Mutating a minibinder against Buchnera protein bbp_234

The surface covered by this binder ran from a group of strands, with exposed aromatic side chains, across an extended loop offering hydrophobic residues and free backbone groups, to a helix rich in lysine and arginine. It belongs to the UPF0125 protein bbp_234 of Buchnera aphidicola subsp. Baizongia pistaciae.

Target sequence: MITITIVYFTNKIQHVKKIKLNIGTPVHEALKILQINIKKNNKIGIYGELVSLNHILNNKDRLEIYRPLKINPRELRKQKINRKLK

Starting design, a helical minibinder of 90 residues: MSDNFKEYAEGMVYALYQLFDAGLGEEAIKEKVEILRKVIKRKSLELLKKMLEYNEDLFEDVDEEKYKEVYEAFKTSINLLQEVIKEKEQ

Folding the sequences together gives this model.
């Protein structure tokens, strides 16, 4: 068994929960157990490092569900590059 | 070398943005900064410099007045990266 902390926001209020999981549990399984639905534009991080839904959780991980940025500079960068090539 | 530096650099911004967007105060921001500091101190100097360059480049496109919370998240991540890089170069 491993224990992780899960952090998420609803209506700009922070929620922090601890959950016990089997060793080898990926992120998407943990979210399913907690009945947390994430949208396509959400990001998932562990201690501020983005991870995939397939990432295998480790004991004492702090899993954070990130709301999208109001503006995504990575998307702006792609648009800027494409405009230059024209 | 892989694209890990991009995910690491963006992850710092996403993590900080949650707090700025929620209107949390300076104490919550400082606490998150210290958590991030402990994580990034373990990374190599080469990796940290790539992370810094990536966030600085994207930061140029962020309008402070229009996107204040995104601006503050980037600025905070950049300042933290600069501090840790300076410490490692000594």
């Amino acid at each position: 068994m491993i224990t992780i902390t899960i952090v998420y926001f609803t209506n700009k209020i922070q929620h922090v929960k601890k959950i016990k999981l089997n060793i080898g549990t990926p992120v998407h399984e943990a979210l399913k157990i907690l009945q947390i639905n994430i949208k396509k534009n959400n990001k998932i991080g562990i201690y501020g490092e983005l991870v995939s839904l397939n990432h295998i959780l480790n004991n004492k991980d702090r899993l954070e569900i990130y709301r999208p940025l109001k503006i995504n500079p990575r998307e702006l960068r792609k648009q800027k590059i494409n405009r230059k090539l024209k | 070398m892989s694209d890990n530096f991009k995910e690491y650099a963006e992850g710092m911004v996403y993590a900080l943005y949650q707090l700025f967007d929620a209107g949390l105060g300076e104490e919550a921001i400082k606490e998150k900064v210290e958590i991030l500091r402990k994580v990034i101190k373990r990374k190599s100097l080469e990796l940290l410099k790539k992370m810094l360059e990536y966030n600085e480049d994207l930061f140029e496109d962020v309008d402070e007045e229009k996107y204040k919370e995104v601006y503050e998240a980037f600025k905070t991540s950049i300042n933290l990266l600069q501090e840790v890089i300076k410490e490692k170069e000594q």

Nothing was measured: every complex was a prediction, and effects on binding were read from the computed quality of its interface.

At the start, the binder's first helix made most of the contacts. Its Val13, Tyr14 and Tyr17 gathered around target Leu69, Gln18 hydrogen-bonded to target Arg67, and Asp21 formed salt bridges with target Lys12 and Arg67. A script chose the mutations, applying each set to the best design so far, the incumbent.

Step 1 tried Q18Y/K32A/Y54D, and the modelled interface deteriorated badly. The binder could no longer be placed reliably, so its new contacts are unknown. Gln18 had rested on target Phe9 and Tyr66 while bonding to Arg67, Lys32 in the second helix had paired with target Glu64, and Tyr54 in the third had grazed target Arg74. Losing the glutamine's hydrogen bonds is a plausible cause, though it was not tested alone.

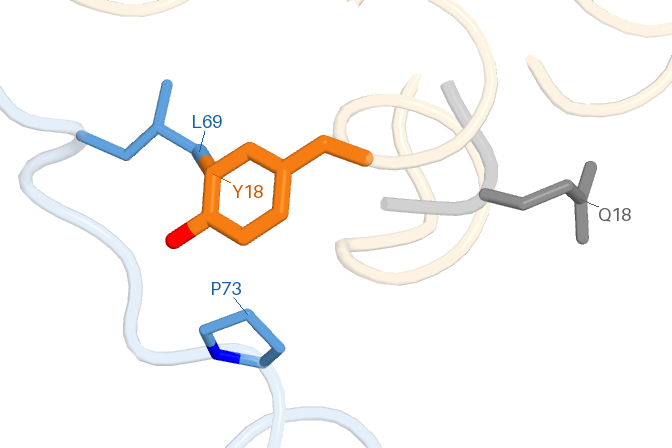
Q18Y, with the old binder laid onto the new pose, the old side chain gray, the new one orange, and target Leu69 and Pro73 blue. Here and below, any dashes link polar atoms that lie close in one sampled model; the text follows the consensus of the predictions, so the two can differ.

Step 2, E7L/L24F/N55L, left computed binding about level. Leu7 in the first helix settled against target Leu50, and Phe24, in the following loop, reached target Phe9 and Gln14. Position 55 stayed out of the interface. The extra packing brought no net gain, and the starting design remained the incumbent.

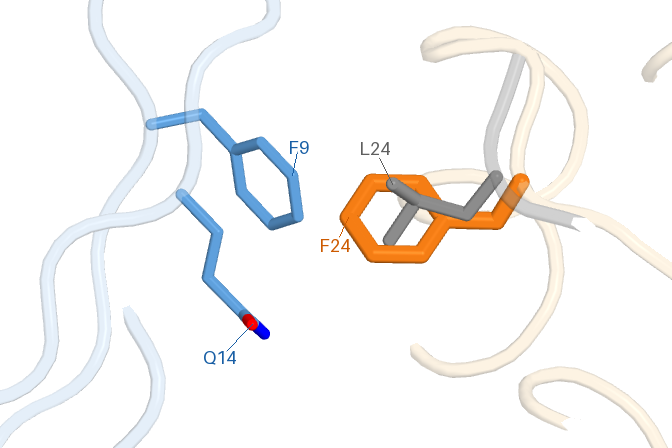
L24F beside target Phe9 and Gln14.

With D21K/Y67W in step 3, computed binding went down. Lys21 still lay against target Arg67 but lost the aspartate's bonds to Lys12 and Arg67, while Trp67, in a binder loop, covered target Lys70 and Ile71 as the tyrosine had. Reversing a charge beside basic residues seems the likelier culprit.

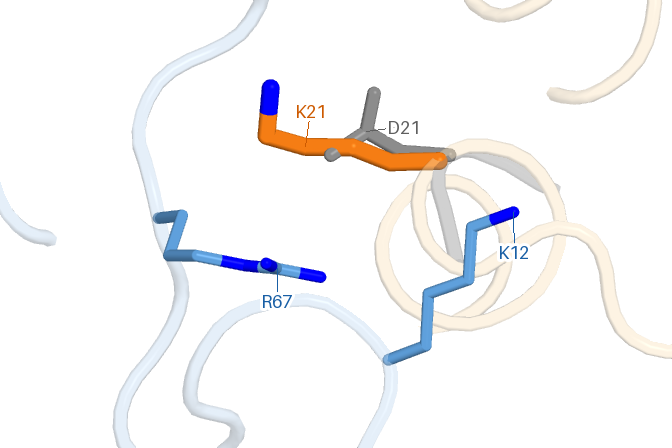
D21K with target Lys12 and Arg67.

A15S, in step 4, made no appreciable difference and was not kept. Serine sat against target Tyr66 just as alanine had, suggesting that this first-helix site tolerated a small polar group without rewarding it.

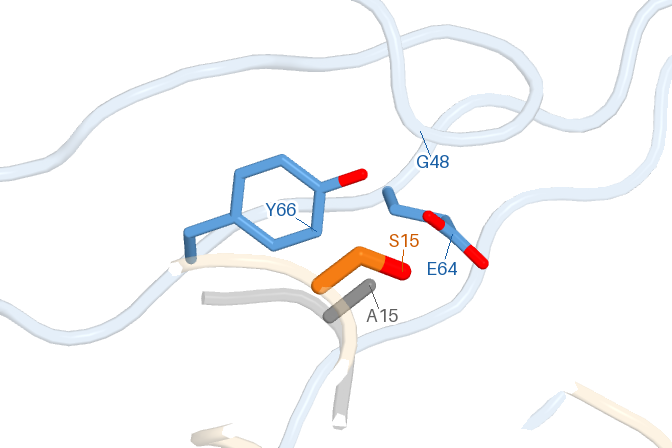
A15S near target Gly48, Glu64 and Tyr66.

Step 5 made Y17R, which was expected to hurt severely. Tyrosine had leaned on target Leu69 and bonded to the Lys70 backbone. Arginine kept the Leu69 contact and found the backbone of target Arg67 and Pro68, but brought its positive charge close to Arg67. Binder Gln18 lost part of its bonding to that arginine, and Val13 left Leu69. Repulsion and the missing ring probably both contributed.

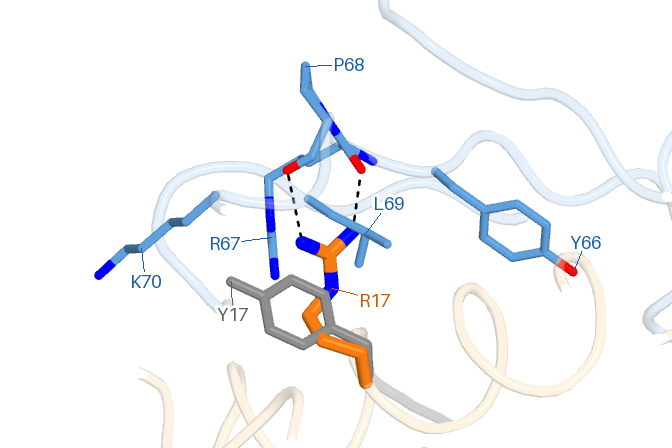
Y17R along the target stretch from Tyr66 to Lys70.

In step 6, D21P/L24K/K43F, the modelled interface deteriorated. Pro21 gave up the aspartate's salt bridges, and Phe43, in a loop, lost the lysine's bridge to target Glu49. Lys24 gained contact with target Phe9 and Lys12, but Gln18 again lost bonds to target Arg67. Proline may have distorted the end of the first helix, although its share cannot be separated.

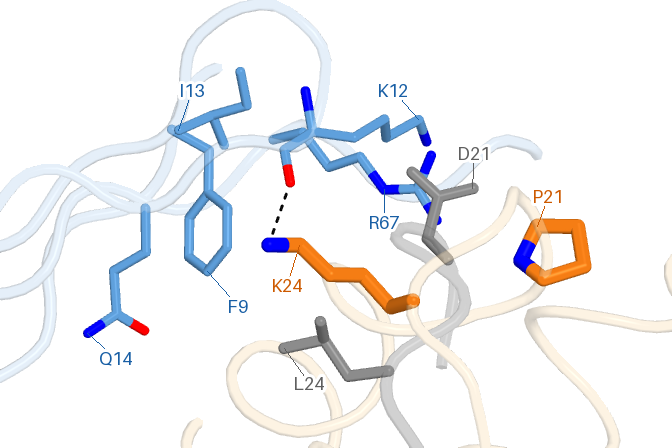
L24K and D21P with target Phe9, Lys12, Gln14 and Arg67.

Step 7 introduced M1G/E7L, and computed binding went up, making this the new incumbent. Glu7 had only brushed target Leu50, whereas leucine packed against it, a natural hydrophobic match. Position 1 had no lasting contact in either form. Leu7 is the tempting explanation, but it had also been present in the neutral step 2, so the accompanying mutations apparently mattered.

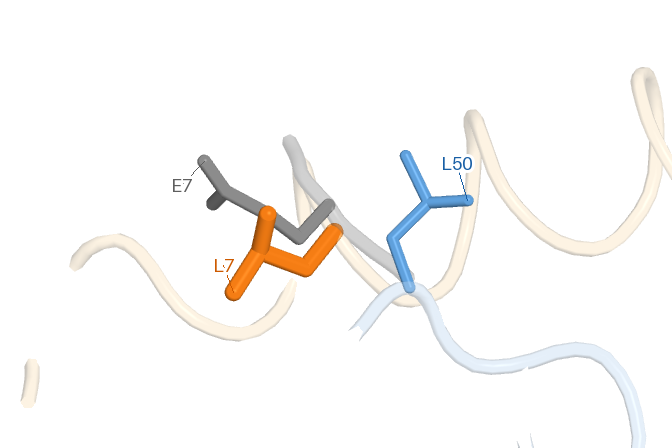
E7L next to target Leu50.

A15I/I35E followed in step 8, and computed binding fell steeply. Ile15 pressed on target Gly48 as well as Tyr66, while binder Met12 lost its backbone bond to Gly48 and Leu7 came off target Leu50. In the second helix, Glu35 gained a salt bridge to target Arg62 but sat near the like charge of Glu64. Crowding by the branched isoleucine, repulsion, or both could account for the drop.

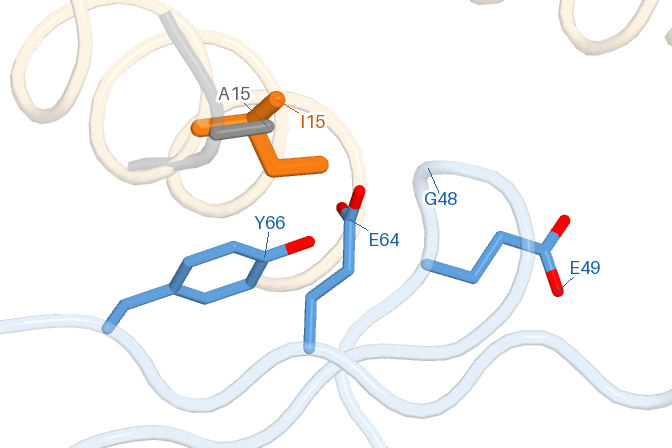
A15I among target Gly48, Glu49, Glu64 and Tyr66.

Step 9, A15H/D21G/V70E, was expected to hurt greatly. His15 added hydrogen bonds to target Glu64 and Tyr66, and Glu70, in the fourth helix, reached the backbone of target Lys70. Gly21, however, surrendered the salt bridges to Lys12 and Arg67, and binder Tyr17 and Gln18 lost some of their original hydrogen bonding. The new polar contacts seemingly could not offset a disturbed first helix.

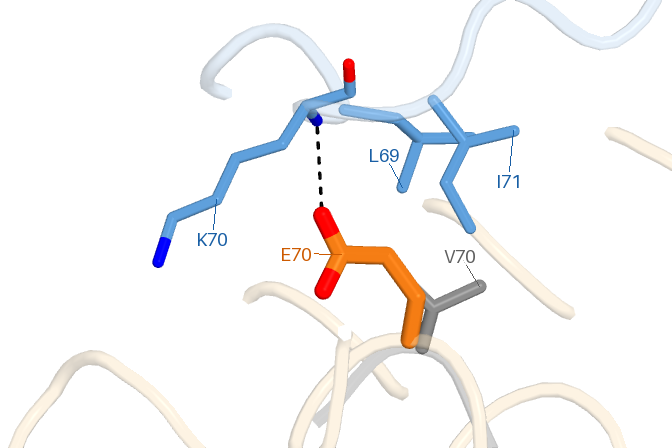
V70E against target Leu69, Lys70 and Ile71.

With V39A in step 10, the modelled interface held steady and the incumbent stayed. Valine in the second helix had touched target Tyr47 and Glu49, whereas alanine hardly reached Tyr47, so that packing looked dispensable. Binder Asp21 also lost its bonds to target Lys12 without evident cost, a hint that Arg67 was its more important partner.

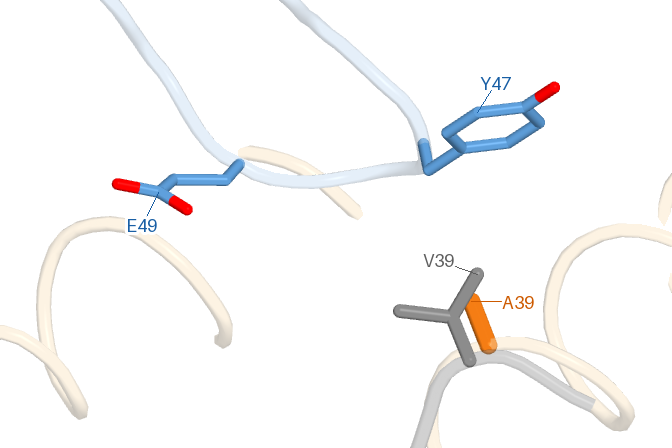
V39A with target Tyr47 and Glu49.

Step 11 brought Y17L/D61I, and the modelled interface deteriorated sharply. Leu17 retained target Leu69 but had no hydroxyl for the Lys70 backbone. In the third helix, Ile61 exchanged salt bridges with target Arg77 and Lys80 for packing on Pro73 and Arg77. As in step 5, binder Val13 slipped off Leu69, which suggests that the tyrosine ring helped organize this cluster, though either mutation could have done harm.

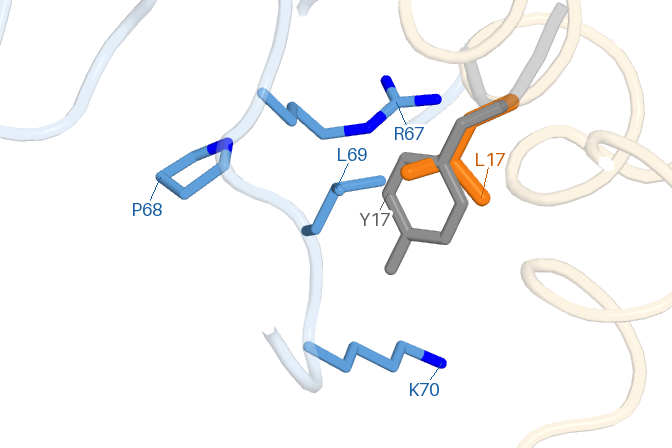
Y17L beside target Arg67, Pro68, Leu69 and Lys70.

In step 12, V70Q improved the modelled interface and was carried forward. Valine had simply touched target Ile71. Glutamine lay against Leu69 and hydrogen-bonded to the backbone of Lys70 and Ile71. An amide can both donate and accept hydrogen bonds, which probably suited this exposed loop. Binder Tyr17 lost its own bond to Lys70 here, further suggesting that its ring mattered more than its hydroxyl.

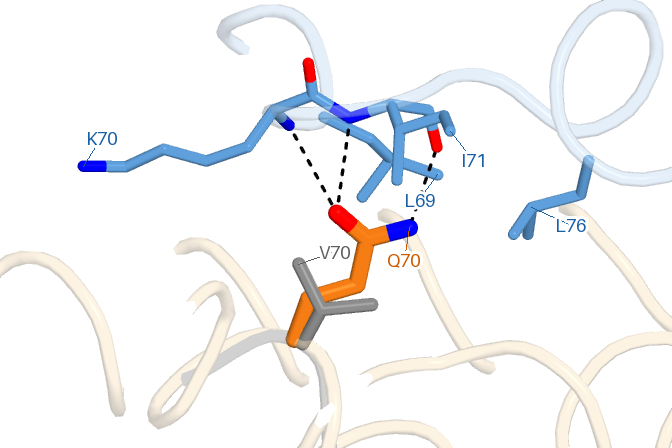
V70Q with target Leu69, Lys70, Ile71 and Leu76.

Step 13, V39A/D61Y, had little effect on computed binding and was set aside. Ala39 again shed the valine's packing. Tyr61 lay along target Lys80 and Arg83, where the incumbent's aspartate had formed salt bridges. An aromatic ring against those long side chains may have been a fair exchange for charge pairing.

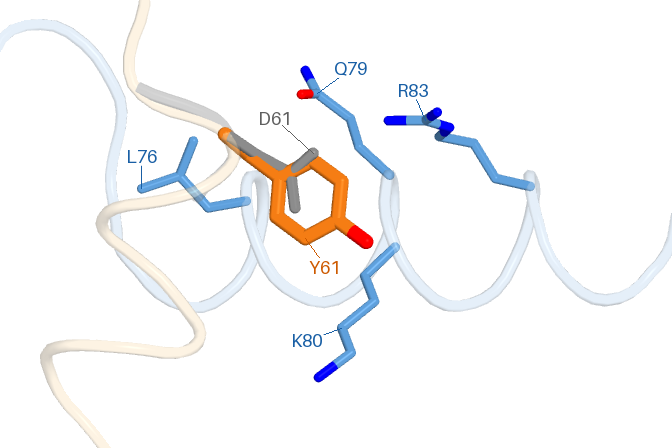
D61Y near target Leu76, Gln79, Lys80 and Arg83.

K6R/Y8A/D61Y, in step 14, was expected neither to help nor to hurt, leaving the incumbent in place. Tyr61 behaved as before. In the first helix, Ala8 still touched target Glu49 despite losing the ring, and Arg6 approached the like charge of target Arg77, where lysine had made no regular contact.

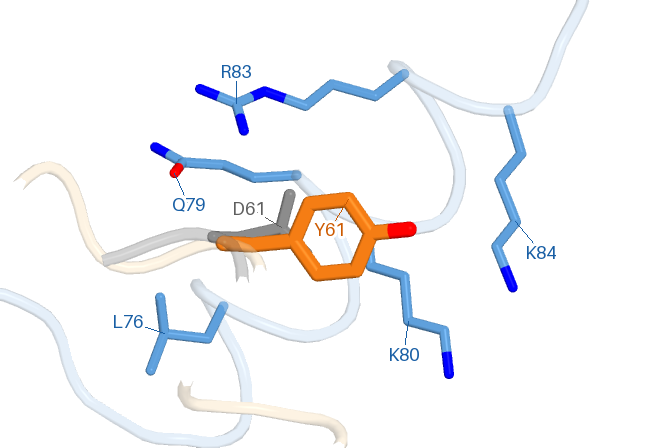
D61Y with target Gln79, Lys80, Arg83 and Lys84.

Step 15 tested Y67V, and computed binding was essentially unchanged, so the tyrosine stayed. Valine covered the same target residues, Lys70 and Ile71. This binder loop position apparently did not need an aromatic ring.

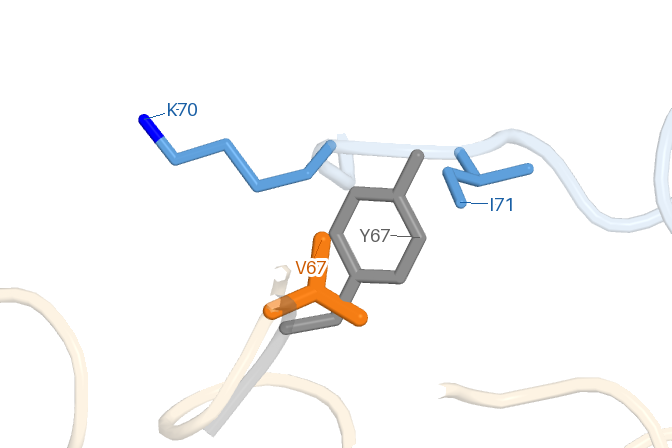
Y67V against target Lys70 and Ile71.

After G1S/A15M/L24Y in step 16, computed binding went up slightly, and this design became the incumbent. Ser1 stayed clear of the target. Met15 kept the alanine's contact with target Tyr66 and extended to Glu64, perhaps because a flexible, unbranched chain fits more easily than isoleucine or histidine. Where Leu24 had skimmed target Phe9, tyrosine packed against it and bonded to the Gln14 backbone. The small gain cannot be assigned to any one mutation.

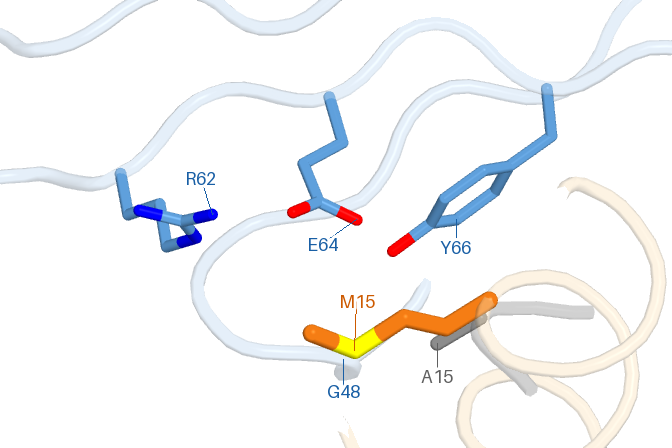
A15M among target Gly48, Arg62, Glu64 and Tyr66.

Step 17, K32Q/Q70V, left the modelled interface about as good as before and was not adopted. Lys32 had bonded to target Gln14 and Glu64 while sitting near the positive Arg62, whereas Gln32 hydrogen-bonded to Arg62. Val70 lost the glutamine's backbone bonds and kept only target Ile71. Given step 12, relief of repulsion at position 32 may have offset a loss at 70, but the contacts do not settle this.

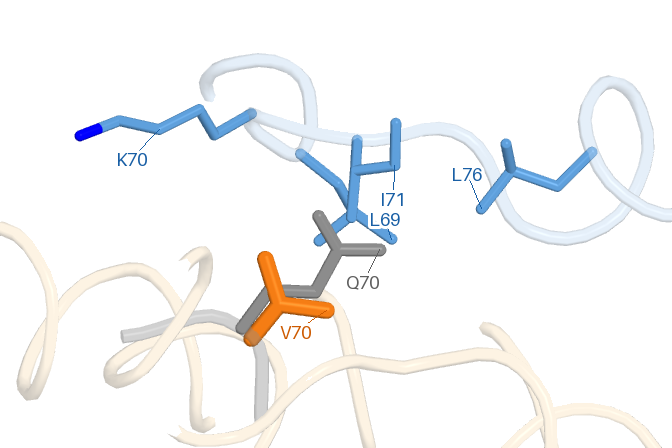
Q70V with target Leu69, Lys70, Ile71 and Leu76.

The best design was therefore that of step 16, carrying M1S/E7L/A15M/L24Y/V70Q relative to the start. Its computed binding was far better than the starting design's, and its interface was predicted with confidence.

Final sequence: SSDNFKLYAEGMVYMLYQLFDAGYGEEAIKEKVEILRKVIKRKSLELLKKMLEYNEDLFEDVDEEKYKEQYEAFKTSINLLQEVIKEKEQ

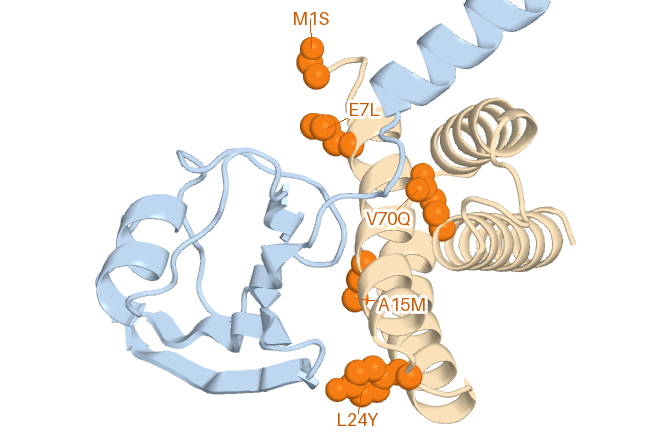
The final complex, with the target pale blue, the binder pale orange and side chains that differ from the start as orange spheres.

Against this target, the predictions favored a first helix anchored on the stretch from target Tyr66 to Leu69. That meant tyrosine at binder position 17, packed with Val13 and Tyr14 around Leu69, a hydrogen-bonding glutamine at 18, and aspartate at 21 facing target Arg67 and Lys12. The evidence for 18 and 21 came only from combined mutations. Around that core, the predictions favored glutamine at 70 for the backbone of target Lys70 and Ile71 and, less certainly, leucine at 7 for target Leu50, a small or flexible residue at 15 over Tyr66, and tyrosine at 24 by Phe9. Binder positions 39 and 67 accepted smaller side chains, and 61 appeared to accept an acid or a tyrosine against the basic helix. The changes to avoid, by these predictions, were replacing Tyr17 or Gln18, removing the acid at 21, adding positive charge beside target Arg67, and possibly placing a branched or rigid side chain at 15.